User: The target is a glycine-rich domain-containing protein-like sequence from Thermomonosporaceae, possibly a single domain: MTVTTERATGIALEPRELVDRALFDKLSAYVAKHQEVTRSYAEGVVGQTLVWLRAVADNPGVRLAMSETVDPGWHAFLLHSQDYARYCADNLGYYLHHVPPTPGVAACEEEIARTLPALRATGYRVDDEHWAGTAYPCCPPDPCVVKAPRA

The starting design is a 77-residue minibinder: GKDELFDRLAAEYALTPEERDEAAFFVFADPEDEQLYARDPEEAARVAVRRHIRALDKAAAREGGIPLSERLRRRRQ

Modelled complex:
């Protein structure tokens, strides 16, 4: 099979497949409403949130950076707290908390450098426009890193 | 039902079928919208339409197109 490696293929799995359709649509509608963006854009944000969560699941104990433009999808999921708790239990084995950035921490460059490869290693489509930014600790618009809490 | 409601609003706002379908996407965006729809389906649908128009106006501003609100105004002249 010449097209199935996640990093090398022209065919990636679609992020909406990471959750059922009802949940994907519910999160996408929430993002579209609250960010005042189109359905297509909101679906991209939710999709990239799900790819990021899959990368977190695949890399226990490793900090991965979140994108400023994707973060609204994670917030939407967090606010659907029953769905989010079930997702965390089923896919991570613990509840992944949204932790505020730590002022003065200079870890973002290293975390960014490993994040995009980790996203690509999931085999799901990565939308580069969401992940090309430079993250700074404690400073919007850059993503903040959340370390997975222990059970 | 919902289809009849959005068909009527599409005629009122001069929406194309595609614009009508996209607006309907917003009708159940969160529990507040679901509660509104249960209580007042017509107002819920109007909110969804206005939200979609605003989203496309913002996309046009970003991408250099004619805002949907302006295209709708022209259709009514």
């Amino acid at each position: 099979m010449t097209v199935t490696t996640e990093r090398a293929t022209g065919i990636a799995l679609e992020p909406r497949e990471l959750v059922d359709r009802a949940l994907f649509d519910k999160l996408s509608a929430y993002v579209a409403k609250h960010q005042e963006v189109t359905r297509s854009y909101a679906e991209g944000v939710v999709g990239q949130t799900l790819v990021w969560l899959r990368a977190v699941a695949d890399n226990p104990g490793v900090r991965l950076a979140m994108s400023e433009t994707v973060d609204p999808g994670w917030h939407a999921f967090l606010l659907h707290s029953q769905d989010y708790a079930r997702y965390c239990a089923d896919n991570l084995g613990y509840y992944l908390h949204h932790v505020p950035p730590t002022p003065g921490v200079a870890a973002c460059e290293e975390e960014i450098a490993r994040t995009l490869p980790a996203l690509r290693a999931t085999g799901y489509r990565v939308d580069d426009e969401h992940w090309a930014g430079t993250a700074y600790p404690c400073c919007p618009p850059d993503p903040c890193v959340v370390k997975a809490p222990r059970a | 039902g919902k289809d009849e409601l959005f068909d009527r609003l599409a005629a009122e706002y001069a929406l194309t079928p595609e614009e009508r379908d996209e607006a309907a996407f917003f009708v159940f965006a969160d529990p507040e919208d679901e509660q509104l729809y249960a209580r007042d389906p017509e107002e819920a649908a109007r909110v969804a339409v206005r939200r979609h128009i605003r989203a496309l106006d913002k996309a046009a501003a970003r991408e250099g197109g004619i805002p949907l609100s302006e295209r709708l105004r022209r259709r009514r002249q």

Where does it sit?

Reply: It covers a mostly helical site, where the target's small S28 and A29 lie near the positive K33 and R39, beside a loop carrying E36, V37 and T38. All structures and binding outcomes here are computed predictions, not measurements.

User: What does the binder substitution F25M do in the first round?

Reply: It is predicted to impair binding. F25, in binder helix 2, rests against the target's S28, A29 and R39. The methionine variant cannot be placed reliably, so loss of the ring's packing is only a possible cause. The start remains the working design.

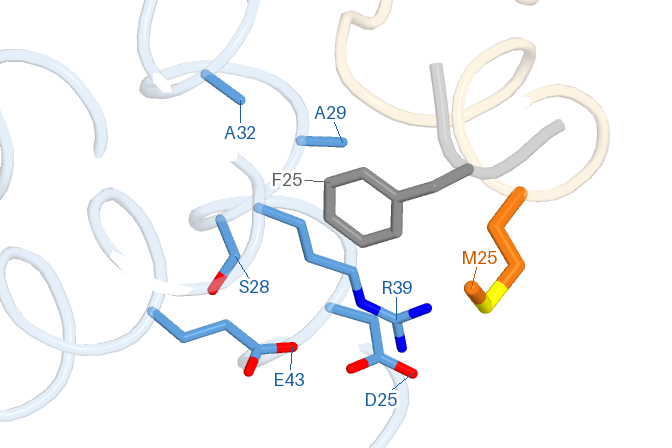
F25M overlaid on the earlier pose near target S28, A29 and R39, with the old side chain gray, the new orange and target residues blue. Throughout, dashed lines are the polar contacts of just the one model drawn; the text goes by what most predictions agree on, which may be fewer bonds.

User: What about D33R with K58I?

Reply: The pair is predicted to impair binding and is dropped. Binder D33, in helix 3, forms a salt bridge with target K33, as does binder K58, in helix 4, with target E36. Neither replacement suits those pairings, but the new pose is uncertain and neither substitution can be blamed alone.

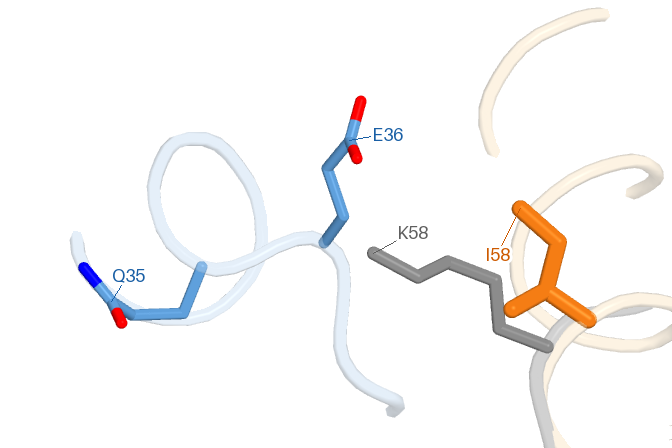
K58I overlaid on the earlier pose, beside target Q35 and E36.

User: And A55I?

Reply: This one is predicted to improve binding greatly, and it enters the working design. From helix 4, alanine reaches only the target's V37, whereas isoleucine meets E36, V37 and T38. The larger, branched hydrophobic side chain probably fills space along that loop.

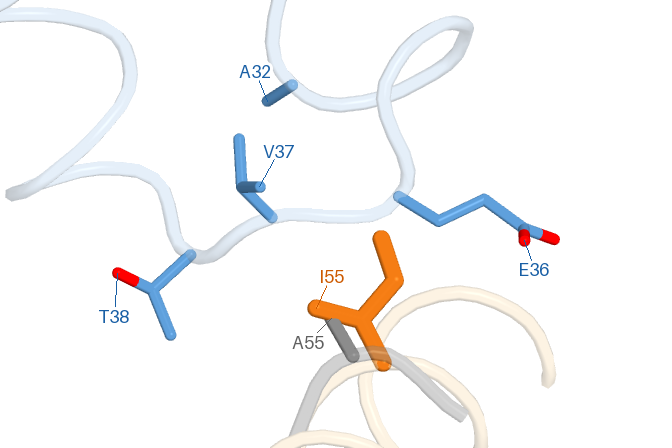
A55I with target E36, V37 and T38.

User: How does F26W fare?

Reply: It is predicted to impair binding sharply, so F26 stays. Either ring in helix 2 lies against target A32 and K33, but with tryptophan, binder E22 loses contact with target R39 and binder E32 loses its salt bridge to K33. The extra bulk may displace these neighbours.

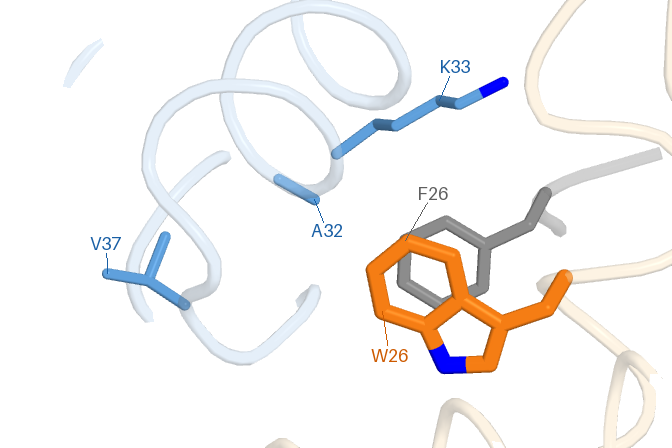
F26W with target A32, K33 and V37.

User: What happens with F25N?

Reply: Binding is predicted to be severely impaired, and no dependable pose emerges. Small, polar asparagine seems a poor substitute for a ring covering target S28, A29 and R39.

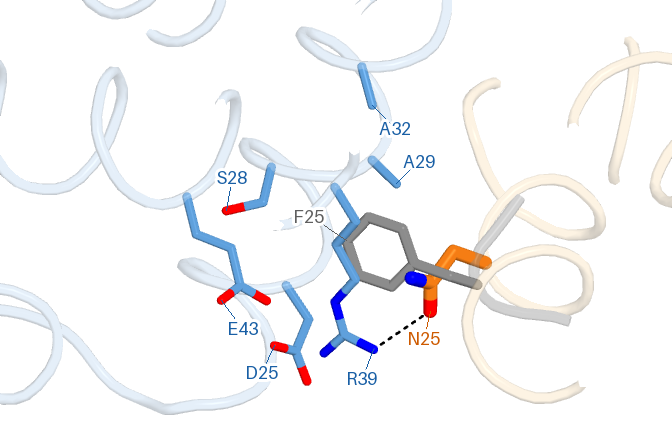
F25N near target S28, A29 and R39.

User: And F25M, now with I55 present?

Reply: It is again predicted to impair binding. Methionine still touches target S28, A29 and R39, and binder F28 gains contact with target D25, K26 and A29. The contacts alone do not explain the decline; perhaps a flexible chain fits less snugly than a flat ring.

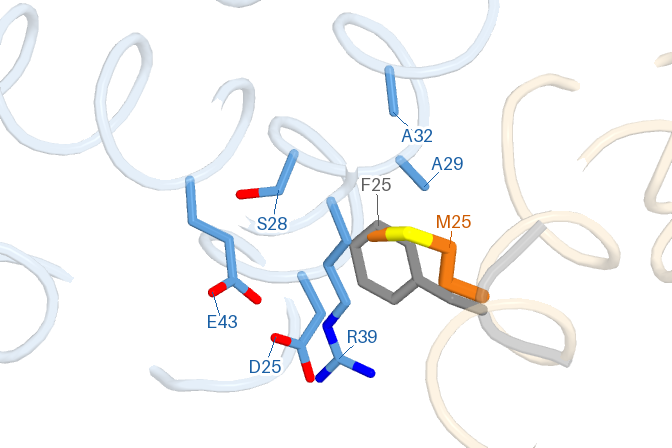
F25M near target D25, S28, A29 and R39.

User: What does L56E do?

Reply: It is predicted to improve binding and joins A55I in the working design. Both leucine and glutamate at this helix 4 position only graze target T38, so direct contacts offer no explanation. A charged side chain may better suit the edge of the interface.

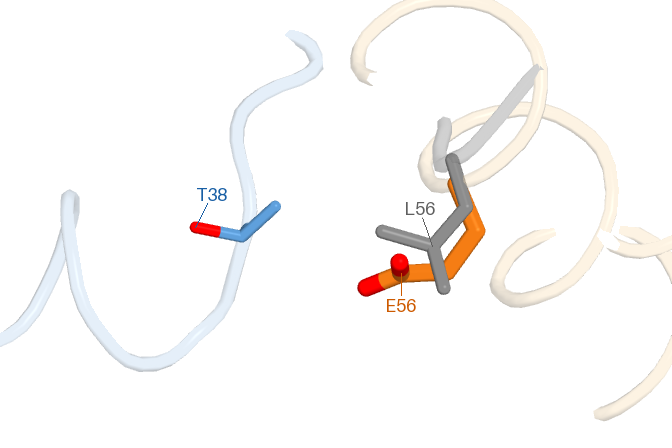
L56E beside target T38.

User: How about P31E?

Reply: Predicted binding is essentially unchanged, and P31 is retained. Neither side chain at this helix 3 position makes lasting contact with the target, which may explain the indifference.

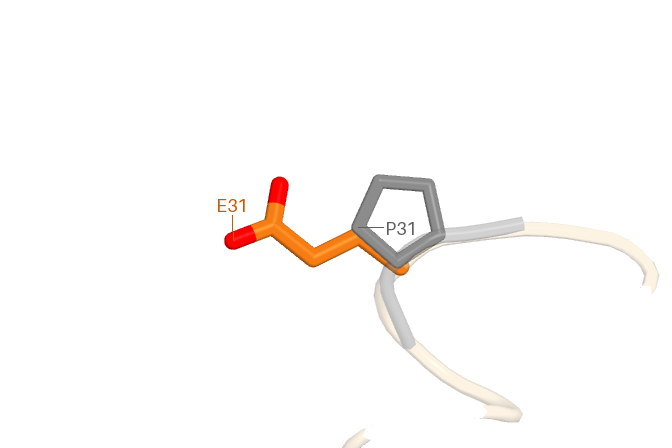
P31E, with no target residue close enough to draw.

User: What comes of R51E?

Reply: This substitution is predicted to impair binding heavily. R51, in binder helix 4, leans on target K33 despite their shared positive charge. Glutamate might look like a better partner, yet it makes no stable target contact, and binder E32 loses its salt bridge to K33. Arginine may help organize the acidic groups around that lysine.

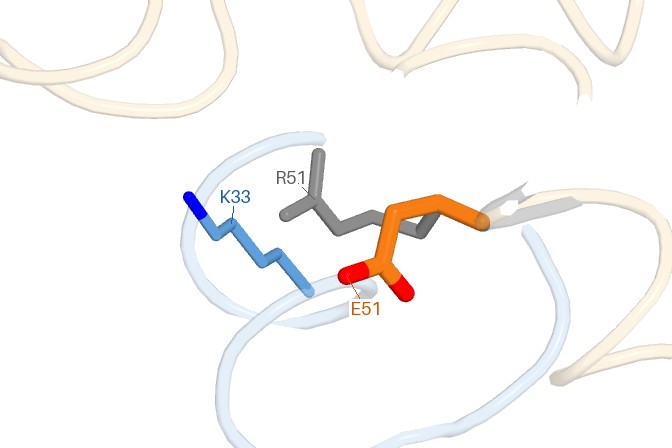
R51E near target K33.

User: And D3E?

Reply: It leaves predicted binding about the same and is not carried forward. The substitution preserves the charge in helix 1, where neither residue steadily engages the target.

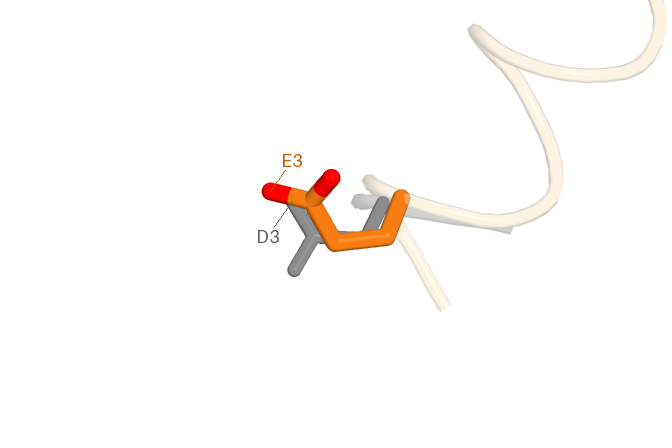
D3E, with no target residue within drawing range.

User: What is the result of I55N?

Reply: It is predicted to impair binding greatly. Isoleucine lies along target E36, V37 and T38, while the asparagine variant has no trustworthy placement. The two side chains are broadly similar in size, which suggests that hydrophobic character matters here.

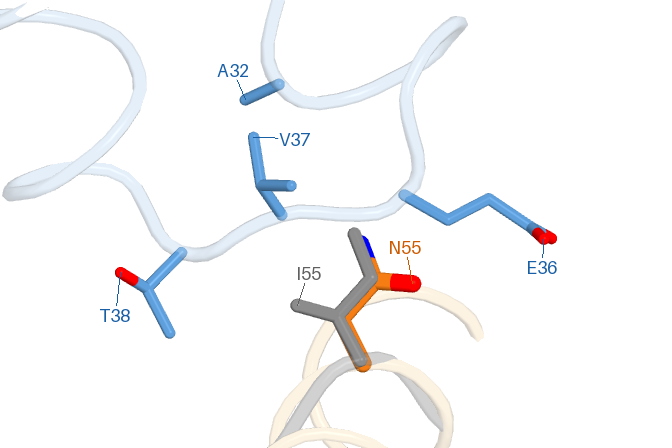
I55N overlaid on the earlier pose, near target E36, V37 and T38.

User: How does F25A compare with the working design?

Reply: Alanine is predicted to impair binding markedly, and the pose becomes uncertain. A lone methyl group presumably cannot span target S28, A29 and R39 as phenylalanine does.

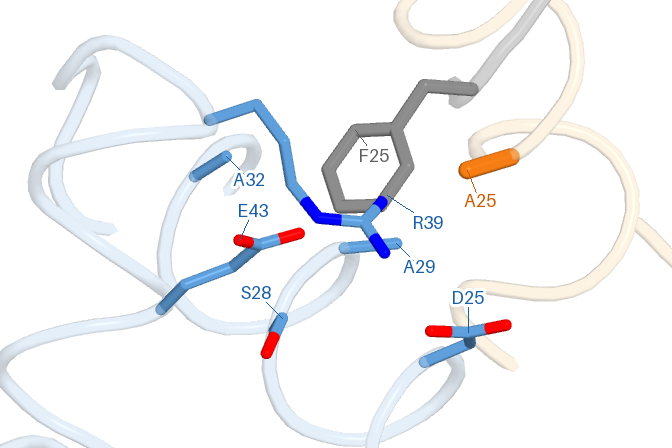
F25A near target S28, A29 and R39.

User: What about F25M with both I55 and E56 present?

Reply: Here too it is predicted to impair binding, so F25 stays. Methionine keeps target A29 and R39 but misses S28, and binder E22 loses the salt bridge it makes to R39 in the working design. The penalty is milder than for alanine or asparagine, plausibly because methionine retains some hydrophobic bulk.

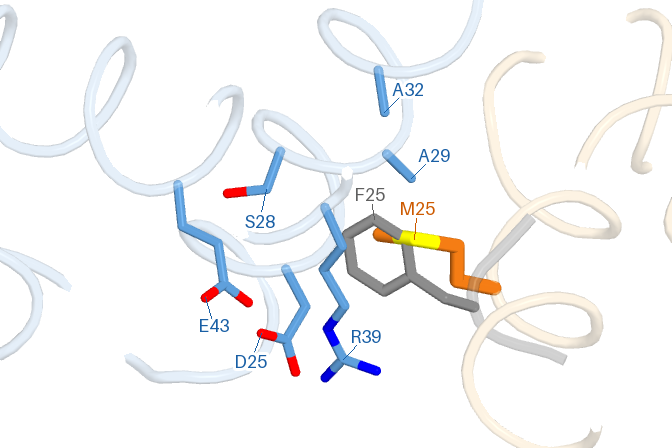
F25M with target S28, A29 and R39.

User: What does R51A do?

Reply: Binding is predicted to be strongly impaired. Alanine gives up the contact with target K33, and binder E32 again loses its salt bridge, although binder K58 gains packing against target E36. Since neutral and acidic replacements both suffer, arginine's reach and possible support of E32 seem to outweigh any repulsion.

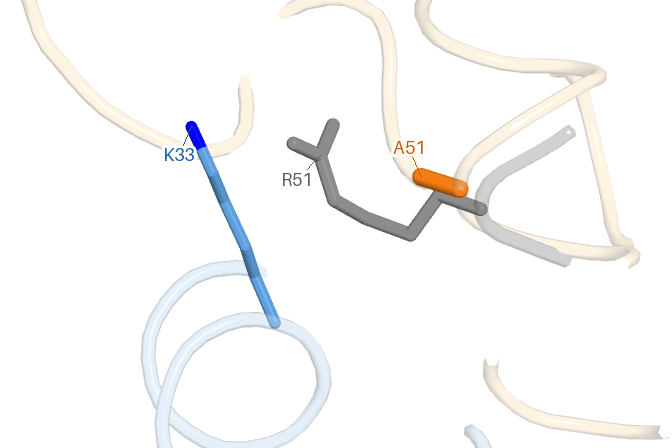
R51A near target K33.

User: And a round combining E22F with K58N?

Reply: Together they are predicted to impair binding severely, and neither is kept. In helix 2, F22 still touches target R39 but cannot form glutamate's salt bridge. In helix 4, N58 merely brushes target E36, which lysine pairs with by charge. Either loss could contribute.

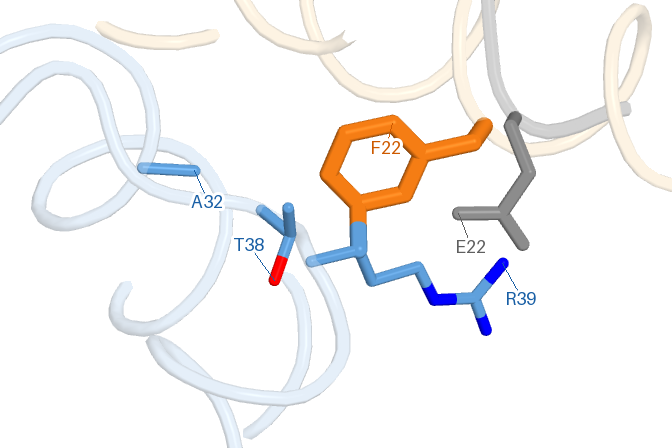
E22F with target A32, T38 and R39.

User: How about E22N with F26L?

Reply: This pair is predicted to improve binding, and both enter the working design. N22 stays against target R39, trading a salt bridge for a hydrogen bond. L26 only skims target A29, A32 and K33, while binder F25 gains contact with target D25. A smaller residue at 26 may let helix 2 settle differently, but neither substitution is tested alone.

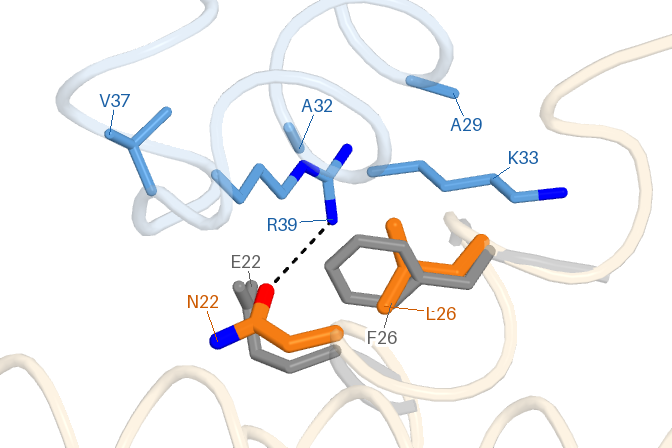
F26L and E22N with target A29, A32, K33 and R39.

User: What happens with D21E and I55H?

Reply: They are predicted to impair binding greatly and are set aside. Binder D21, in helix 2, has only glancing contact with target R39, while I55 lies along the target loop. The variant cannot be positioned with confidence. A polar ring at 55 could fit poorly, echoing I55N, though D21E may contribute too.

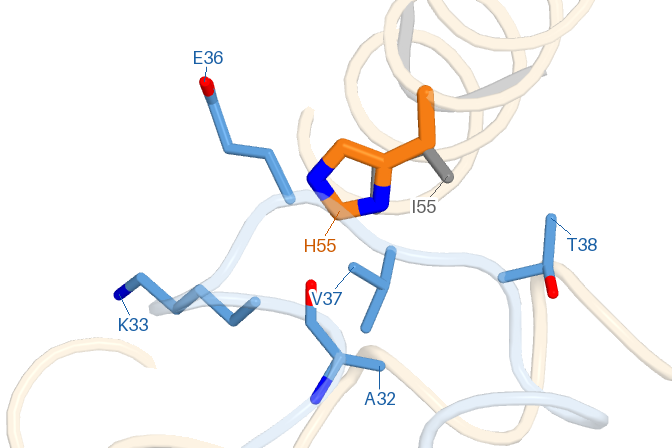
I55H overlaid on the earlier pose, near target E36, V37 and T38.

User: Which design comes out best overall?

Reply: The one carrying E22N, F26L, A55I and L56E, which has a confidently modelled interface and is predicted to bind far better than the start: GKDELFDRLAAEYALTPEERDNAAFLVFADPEDEQLYARDPEEAARVAVRRHIRIEDKAAAREGGIPLSERLRRRRQ

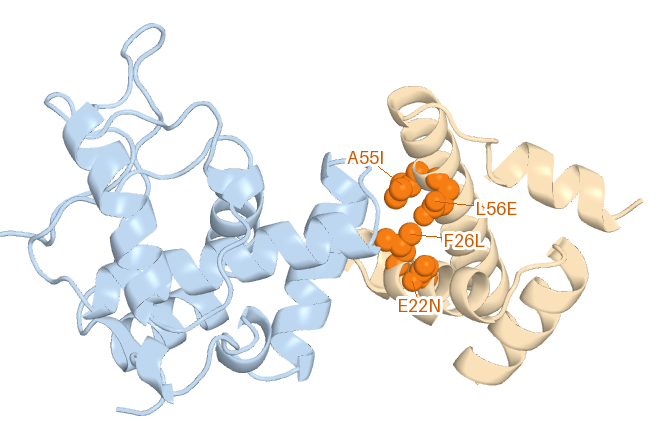
The final complex, with the target pale blue, the binder pale orange and side chains that differ from the start as orange spheres.

User: What does this target want from a binder?

Reply: The predictions favor two hydrophobic anchors: phenylalanine at binder position 25, across target D25, S28, A29 and R39, and isoleucine at 55, along target E36, V37 and T38. They also favor keeping binder R51 beside target K33, which forms salt bridges with binder D30, E32 and D33. Binder R54 and K58 pair with target E36, although none of these salt-bridging residues is tested singly. A polar partner for target R39 at 22 and leucine at 26 are favored as a pair, as is glutamate at the peripheral position 56.

They argue against small, polar or flexible replacements at 25, tryptophan at 26, alanine or asparagine at 55, and removing R51 merely because it sits near a like charge.